Shaping a nanobody against a pyridoxamine 5'-phosphate oxidase family protein

Our starting design is a nanobody with no reliably predicted place on its target, a pyridoxamine 5'-phosphate oxidase family protein from Rhodospirillales. Every structure and binding effect here is computed rather than measured.

The target sequence is: MAELLDLKDEIRRLMNLPKAYFGTMADRDGNKYPFVSLVVPALDGGGCPLLLLSDLSDHVKNLQGESKASLLFDGTAGRDEPLTGPRVTLLGEVSVTEAAADREAYLARHPSADLYAGFKDFRFYRFTLREALLVAGFGRIHRLGAEDLAAR

The starting nanobody is: AVQLQASGGGFVQPGGSLRLSCAASGFTSSIDIMGWFRQAPGKEREFVSAIWLGDGVTYYADSVKGRFTISRDNSKNTVYLQMNSLRAEDTATYYCAAIALYDSGGAGKVYWGQGTQVTVSS

A model of the two together, with the target as the first chain:
């Protein structure tokens, strides 16, 4: 119980990093490729990632064909030995959200986004977490399901 | 260093016209959107107009639709705001902004220029 709480705290700290790497499935005439892009997430009150994405982007086009996606939060920046640093990969599904609370949470974290969040081709998305893989360094690898990560 | 140079403000009568320019320089990454915001004394900064530099898609605040036209010249890294049928309510400091969207993915870096004053005297 105490170890699980420590793992959840570490995952939440990593999920508050200023950027993440967003994995989506591209389809090029029936040929499927993992696609990786850079995004700037925020967390809702329950700790679920929120995204503000343009309809003109490749990753939004990819999501129209497959809603399953991933986020990598990389806590290794600035280290001489990057693989000694912590990181977490989230697996989940992405959907549009029109909830006012989700918009408010995103803009509280990223106030400058208010300058373009109302543009007609931008929408807010919620990442519904299914699984997290935490690598804490030195063989400390932990997999948590959605039940383990449910925030109050 | 990233710089946005706004120009073209001034005094006009109601019903008059002005053309604002904003030239961008010093960028180390792609700029995806450029646009204009304004702020009157004692009020919050508000959106006026923006344009995607790639495909030319434009946006306008309702208060300026039909009167203002945003355009771009990518060879000069410059956007223009043609302001027609000006009203006293358009009096404000106008700020150019440039937005770099990482991988077209949403929240990005916003760069602000110095303001240029537009005064519409009734």
């Amino acid at each position: 119980m105490a170890e699980l709480l420590d793992l959840k705290d570490e995952i939440r700290r990593l999920m508050n990093l200023p950027k993440a790497y967003f994995g989506t499935m591209a389809d090029r005439d029936g040929n499927k490729y993992p696609f990786v892009s850079l995004v700037v997430p925020a967390l809702d009150g329950g700790g679920c990632p929120l995204l503000l994405l343009s309809d003109l982007s490749d990753h939004v086009k990819n999501l129209q064909g497959e809603s399953k996606a991933s986020l990598l939060f990389d806590g290794t920046a600035g280290r001489d030995e990057p693989l000694t640093g912590p990181r977490v990969t989230l697996l989940g599904e992405v959907s549009v959200t029109e909830a006012a609370a989700d918009r408010e949470a995103y803009l509280a974290r990223h106030p400058s986004a208010d300058l373009y969040a109302g543009f007609k081709d931008f929408r807010f998305y919620r990442f519904t977490l299914r699984e997290a893989l935490l690598v804490a360094g030195f063989g400390r690898i932990h997999r948590l399901g959605a039940e383990d990560l449910a925030a109050r | 260093a990233v710089q946005l140079q706004a120009s073209g403000g001034g005094f006009v009568q109601p019903g008059g016209s002005l053309r604002l320019s904003c030239a961008a320089s010093g960028f180390t990454s792609s700029i995806d959107i450029m646009g204009w915001f304004r702020q009157a004394p004692g009020k919050e900064r508000e959106f006026v107009s923006a344009i995607w530099l790639g495909d030319g898609v434009t946006y306008y605040a309702d208060s300026v639709k039909g009167r203002f036209t945003i355009s771009r010249d990518n060879s000069k890294n410059t956007v223009y705001l043609q302001m027609n049928s000006l009203r006293a309510e358009d009096t404000a400091t106008y700020y150019c902004a440039a937005i770099a969207l990482y991988d077209s993915g949403g929240a990005g870096k916003v760069y602000w220029g110095q303001g240029t004053q537009v005064t519409v005297s009734s």

Residues are numbered sequentially along each chain, without an antibody scheme. Each mutant is made from the best design so far and compared with it.

What happens if Ile33 in the binder's CDR1, which has no definite target contacts, changes to the smaller Val? The predicted effect is negative. The mutant has no settled position either, so contacts cannot tell us why.

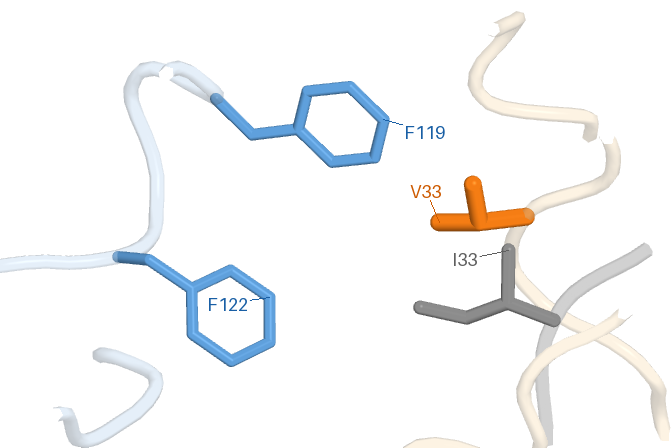
Ile33 to Val beside target Phe119 and Phe122, with the old side chain gray, the new one orange and target residues blue. Dashes in these pictures mark polar contacts in a single prediction; the text follows the consensus of the predictions, so the two can differ.

Ser104 in CDR3 also lacks a definite partner, so what does Ser104 to Gly do? Predicted binding is stronger, and the change is kept. The nanobody now settles into place, with a hydrogen bond between the backbones of Gly104 and target Ser54. Glycine may allow a turn that serine disfavors.

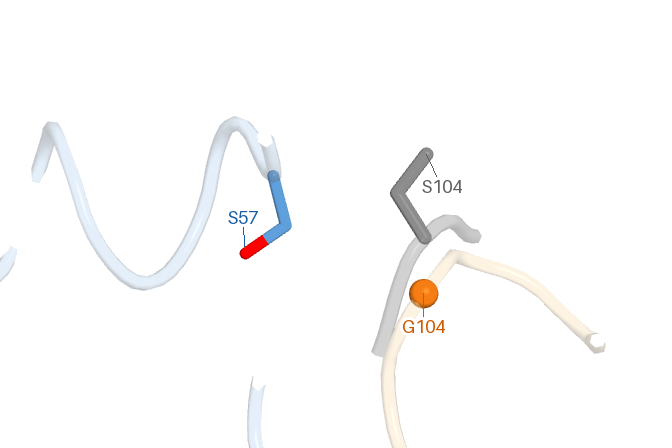
Ser104 to Gly, with target Ser57.

Binder Ala107 now rests against target Val40 and His110. How does a longer side chain fare in Ala107 to Met? It is predicted to impair binding. The binder can no longer be placed reliably, perhaps because methionine needs more room than the site offers.

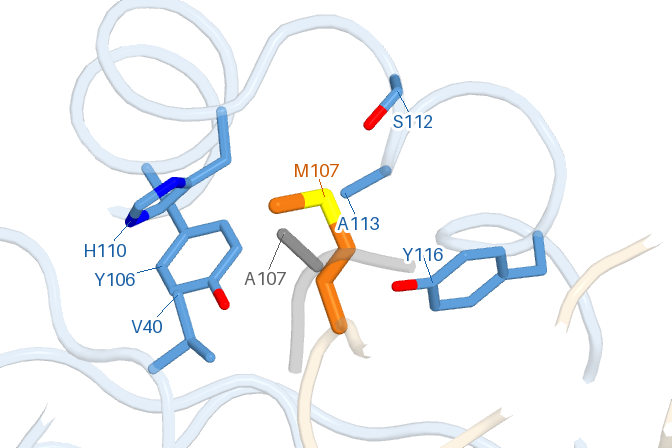
Ala107 to Met among target Val40, Tyr106, His110 and Tyr116.

Asp103 in CDR3 hydrogen bonds to the backbone of target Leu38. What follows from Asp103 to Pro? The modelled interaction gets weaker, and the binder's position becomes uncertain. Proline cannot make that side-chain bond and may also bend the loop unfavorably.

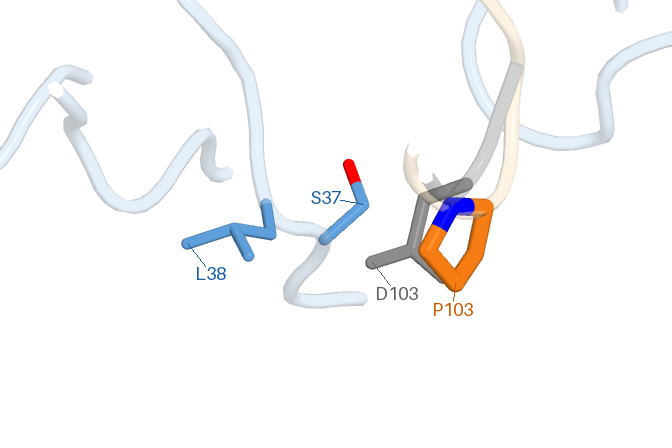
Asp103 to Pro beside target Ser37 and Leu38.

What about Ala107 to Val, which puts a short, branched side chain where the binder meets target Val40 and His110? Predicted binding is weaker, and no clear docking remains. Valine is smaller than methionine, but branching next to the backbone may crowd the site or favor a different loop shape.

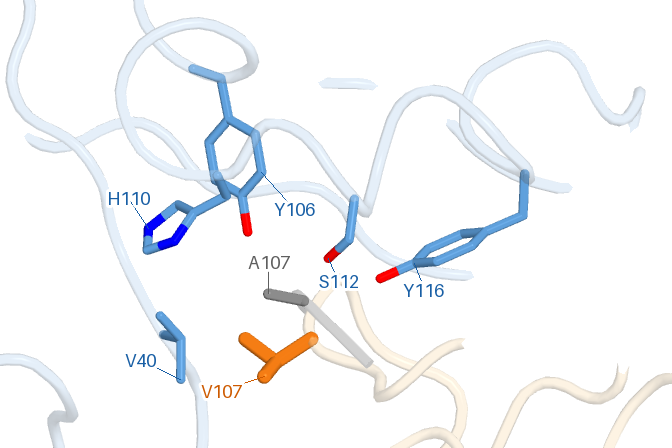
Ala107 to Val among target Val40, Tyr106, His110 and Tyr116.

Binder Gly105 only grazes target Val39, Val40, Leu52, Leu53 and His59. How does Gly105 to Thr turn out? The change is predicted to be harmful, leaving no dependable arrangement. The loop may pass too close to the target to admit a side chain.

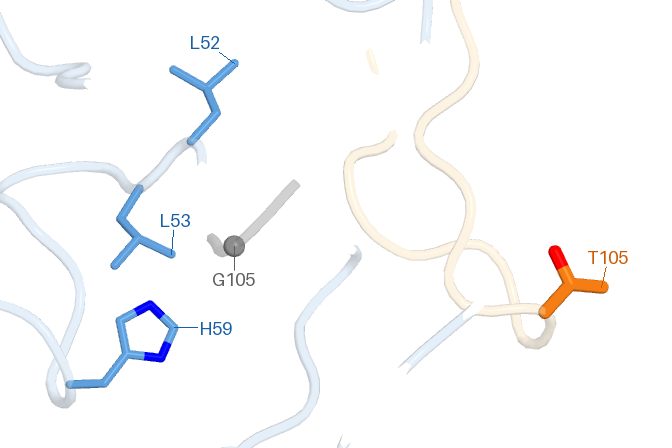
Gly105 to Thr, laid onto the earlier design's pose, with target Leu52, Leu53 and His59.

Suppose binder Ala107, still against target Val40 and His110, changes to Pro. What does a ring do here? Predicted binding is far stronger, and this mutant becomes the best design so far. Proline touches the same residues, while the backbone of binder Gly106 switches its hydrogen bond from target Tyr116 to Tyr106. Unlike methionine or valine, the compact ring probably holds the loop in a shape that fits.

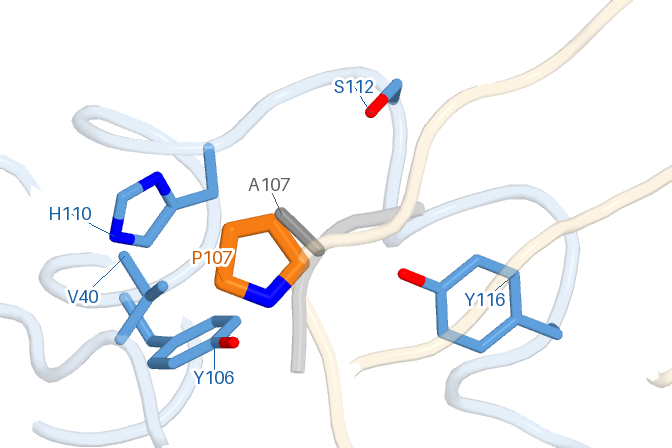
Ala107 to Pro among target Val40, Tyr106, His110 and Tyr116.

With that proline in place, binder Gly105 just brushes target Leu52 and Leu53. What comes of Gly105 to Arg? The predicted effect is strongly negative, and the nanobody loses its defined position. A long, charged side chain seems ill suited beside these leucines, and the threonine result suggests that the position needs glycine's small size or flexibility.

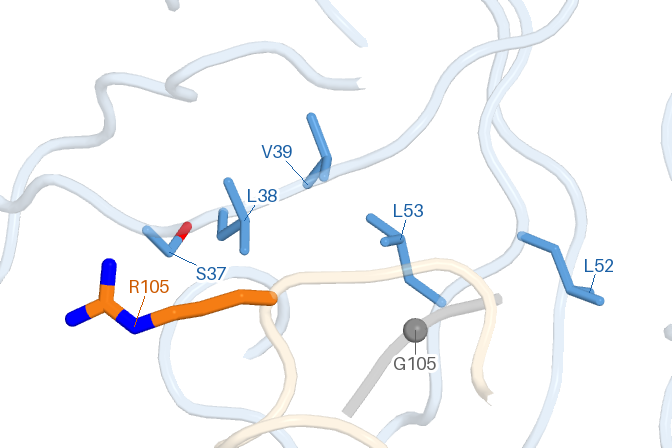
Gly105 to Arg, laid onto the earlier design's pose, with target Ser37, Leu38, Val39, Leu52 and Leu53.

Binder Asp103 touches target Ser37 and hydrogen bonds to Leu38 and His59. The backbone of Gly104 bonds to target Ser54, and that of Gly106 to target Leu52 and Tyr106. What if we combine Asp103 to Gly, Gly104 to Ser and Gly106 to Ala? The modelled interaction gets much weaker. The binder shifts: Ser104 takes over the bonds to Leu38 and His59, Ala106 leans on target Val39, and Gly103 has no stable partner. Binder Tyr59 loses its bond to target Asp121, and binder Tyr102 leaves target Leu38 and Val40. The loop appears to slip out of register, though no single change can be blamed.

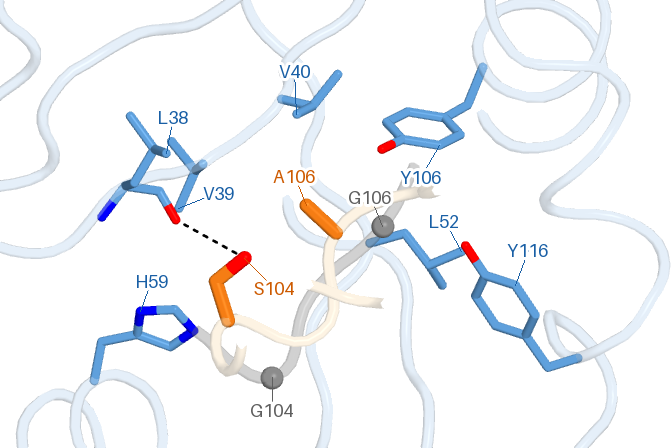
Gly104 to Ser and Gly106 to Ala, with target Leu38, Val39, Leu52, His59 and Tyr106.

Leu53 in the binder's CDR2 makes no lasting contact with the target. What should we expect from Leu53 to Pro? It is predicted to impair binding severely. Proline makes no lasting contact either, but binder Val57 comes away from target Leu56. The likely cause is indirect, with proline distorting the loop that positions its neighbors.

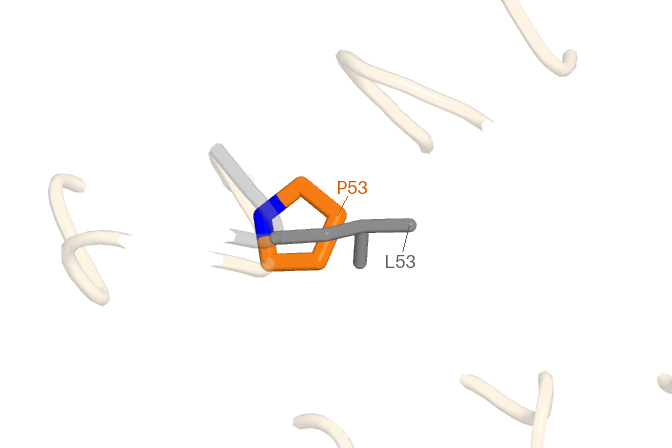
Leu53 to Pro, with no target residue near enough to draw.

Binder Asp55 lightly touches target Leu56, Ala100 has no regular partner, and Tyr102 lies against target Leu38 and Val40. How do Asp55 to Val, Ala100 to Leu and Tyr102 to Ile fare together? They are predicted to improve binding, and all three are carried forward. Each new residue has the same contacts as the old, so these do not explain the gain. More hydrophobic side chains may suit the nonpolar neighbors, but we cannot divide the credit.

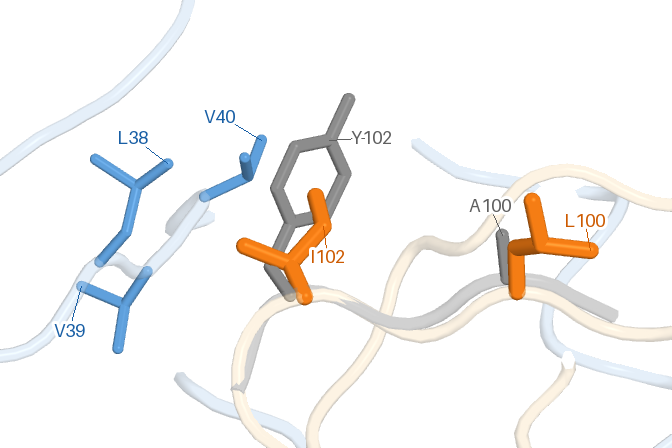
Tyr102 to Ile and Ala100 to Leu, with target Leu38, Val39 and Val40.

Lys109 in CDR3 has no consistent target contact. What does removing its charge with Lys109 to Leu do? The change is predicted to be harmless but of no clear help, and it is not kept. Leucine does not engage the target either, which probably explains the indifference.

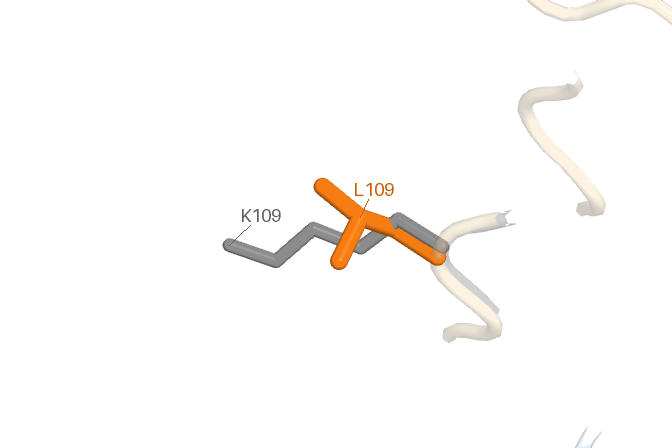
Lys109 to Leu, with no target residue near enough to draw.

Binder Asp103 now sits against target Ser37 and Leu38, bonding to the Leu38 backbone through its side chain and to target His59 through its own backbone. How does Asp103 to Pro behave in this setting? Predicted binding is far weaker. Proline only skims Leu38 and His59, binder Gly106 loses its bonds to target Leu52 and Tyr106, and binder Trp52 parts from target Ser54. Lacking both a polar side chain and a backbone NH, proline seems to remove an anchor for the loop.

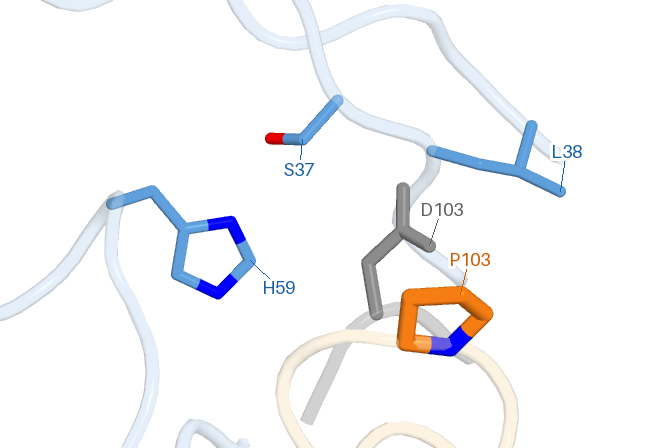
Asp103 to Pro beside target Ser37, Leu38 and His59.

And if the same Asp103, with its hold on target Ser37, Leu38 and His59, changes to Gly? The predicted effect is negative. Glycine keeps the backbone bond to His59 but gives up the other contacts, while binder Trp52 and Ile102 lose touch with target Ser54 and Val40, respectively. The surviving bond may be why glycine costs less than proline in this design.

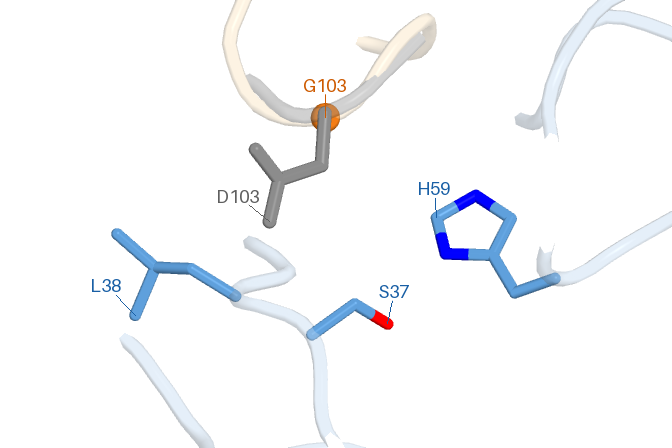
Asp103 to Gly beside target Ser37, Leu38 and His59.

Binder Ile102 nestles against target Leu38 and Val40. What does an aromatic ring do in Ile102 to Phe? The modelled interaction gets weaker. Phenylalanine keeps Val40 but loses Leu38, and binder Trp52 again leaves target Ser54. A branched aliphatic side chain may fit this strand better, although tyrosine earlier reached both residues, so a ring is not simply excluded.

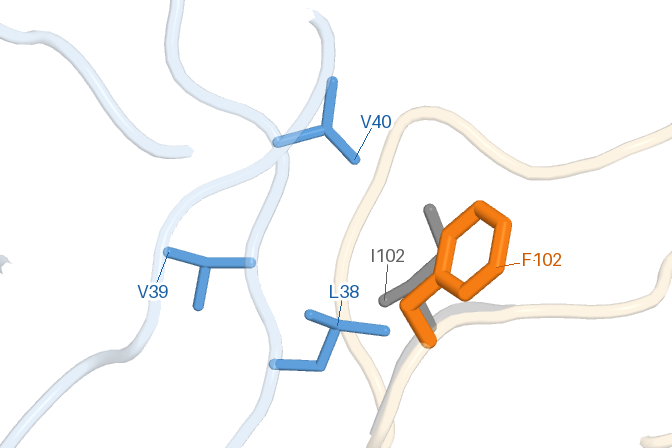
Ile102 to Phe beside target Leu38, Val39 and Val40.

Tyr59 in CDR2 lies against target Phe119 and Asp121 and hydrogen bonds to the aspartate. What happens with a positive charge there, in Tyr59 to Arg? The change is predicted to be very harmful. The binder moves, and arginine forms a salt bridge with target Asp114, bonds to its backbone and touches Gly118 and Phe119, but also comes near the like charge of target Arg103. Binder Ile33 trades target Phe122 for Leu115 and Tyr116, and binder Phe37 meets target Ser112, while binder Phe47 and Trp52 lose target Phe119 and Ser54, respectively. The new salt bridge apparently cannot repay the disturbed aromatic packing and possible repulsion.

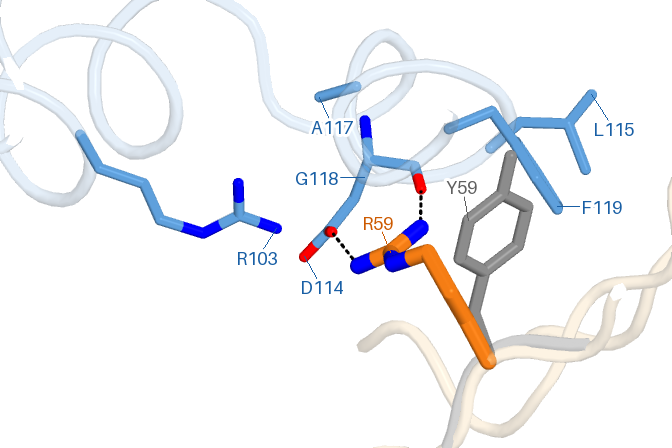
Tyr59 to Arg, with the old binder laid onto the new pose, near target Arg103, Asp114, Gly118 and Phe119.

Binder Val55 grazes target Leu56, Asp103 engages target Ser37, Leu38 and His59, and Pro107 rests on target Val40 and His110. What is the joint effect of Val55 to Pro, Asp103 to Glu and Pro107 to Ala? Predicted binding is weaker. Pro55 still grazes Leu56, and Glu103 keeps Ser37 and Leu38 but loses the His59 bond. Ala107 retains its packing and bonds through its backbone to target Tyr106, while binder Gly106 switches back to target Tyr116 and binder Trp52 leaves target Ser54. Undoing the helpful proline at 107 plausibly contributes, but the three changes are not separated here.

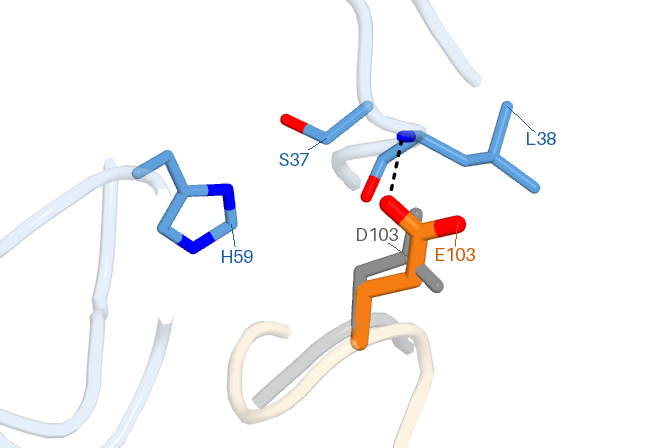
Asp103 to Glu beside target Ser37, Leu38 and His59.

The best design overall carries Asp55 to Val, Ala100 to Leu, Tyr102 to Ile, Ser104 to Gly and Ala107 to Pro. Its predicted binding is far stronger than that of the start, though the interface is modelled with only moderate confidence.

Its sequence is: AVQLQASGGGFVQPGGSLRLSCAASGFTSSIDIMGWFRQAPGKEREFVSAIWLGVGVTYYADSVKGRFTISRDNSKNTVYLQMNSLRAEDTATYYCAAILLIDGGGPGKVYWGQGTQVTVSS

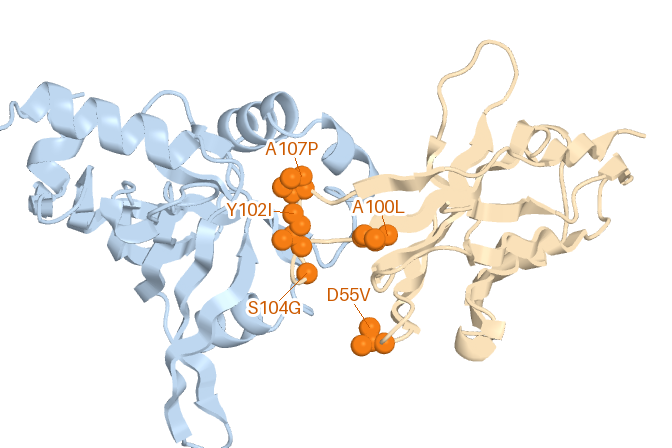
The whole final complex, with the target pale blue, the binder pale orange and the side chains that differ from the start as orange spheres.

So what does this target want from a binder? The predictions favor a CDR3 that lies close along the target's strands. Ile102 supplies an aliphatic side chain for target Leu38 and Val40, and Asp103 supplies hydrogen bonds to target Leu38 and His59. Glycines at 104 to 106 appear to let the backbone pair with target Leu52 and Ser54, and a compact, rigid Pro107 fits against target Val40 and His110.

They also favor a broad hydrophobic and aromatic face beside that loop. Binder Ile33, Phe47, Ala50, Trp52 and Tyr59 gather around target Phe119 and Phe122, with Trp52 and Tyr59 hydrogen bonding to target Asp121. Binder Ile99 and Leu101 cover target Tyr116, binder Phe37, Val110 and Trp112 cover target Leu115, and binder Val57 meets target Leu56, though most of these positions are untested. On the binder, the predictions argue against bulk at 105, long or branched side chains at 107, proline at 53, giving up Asp103, phenylalanine at 102 and arginine at 59.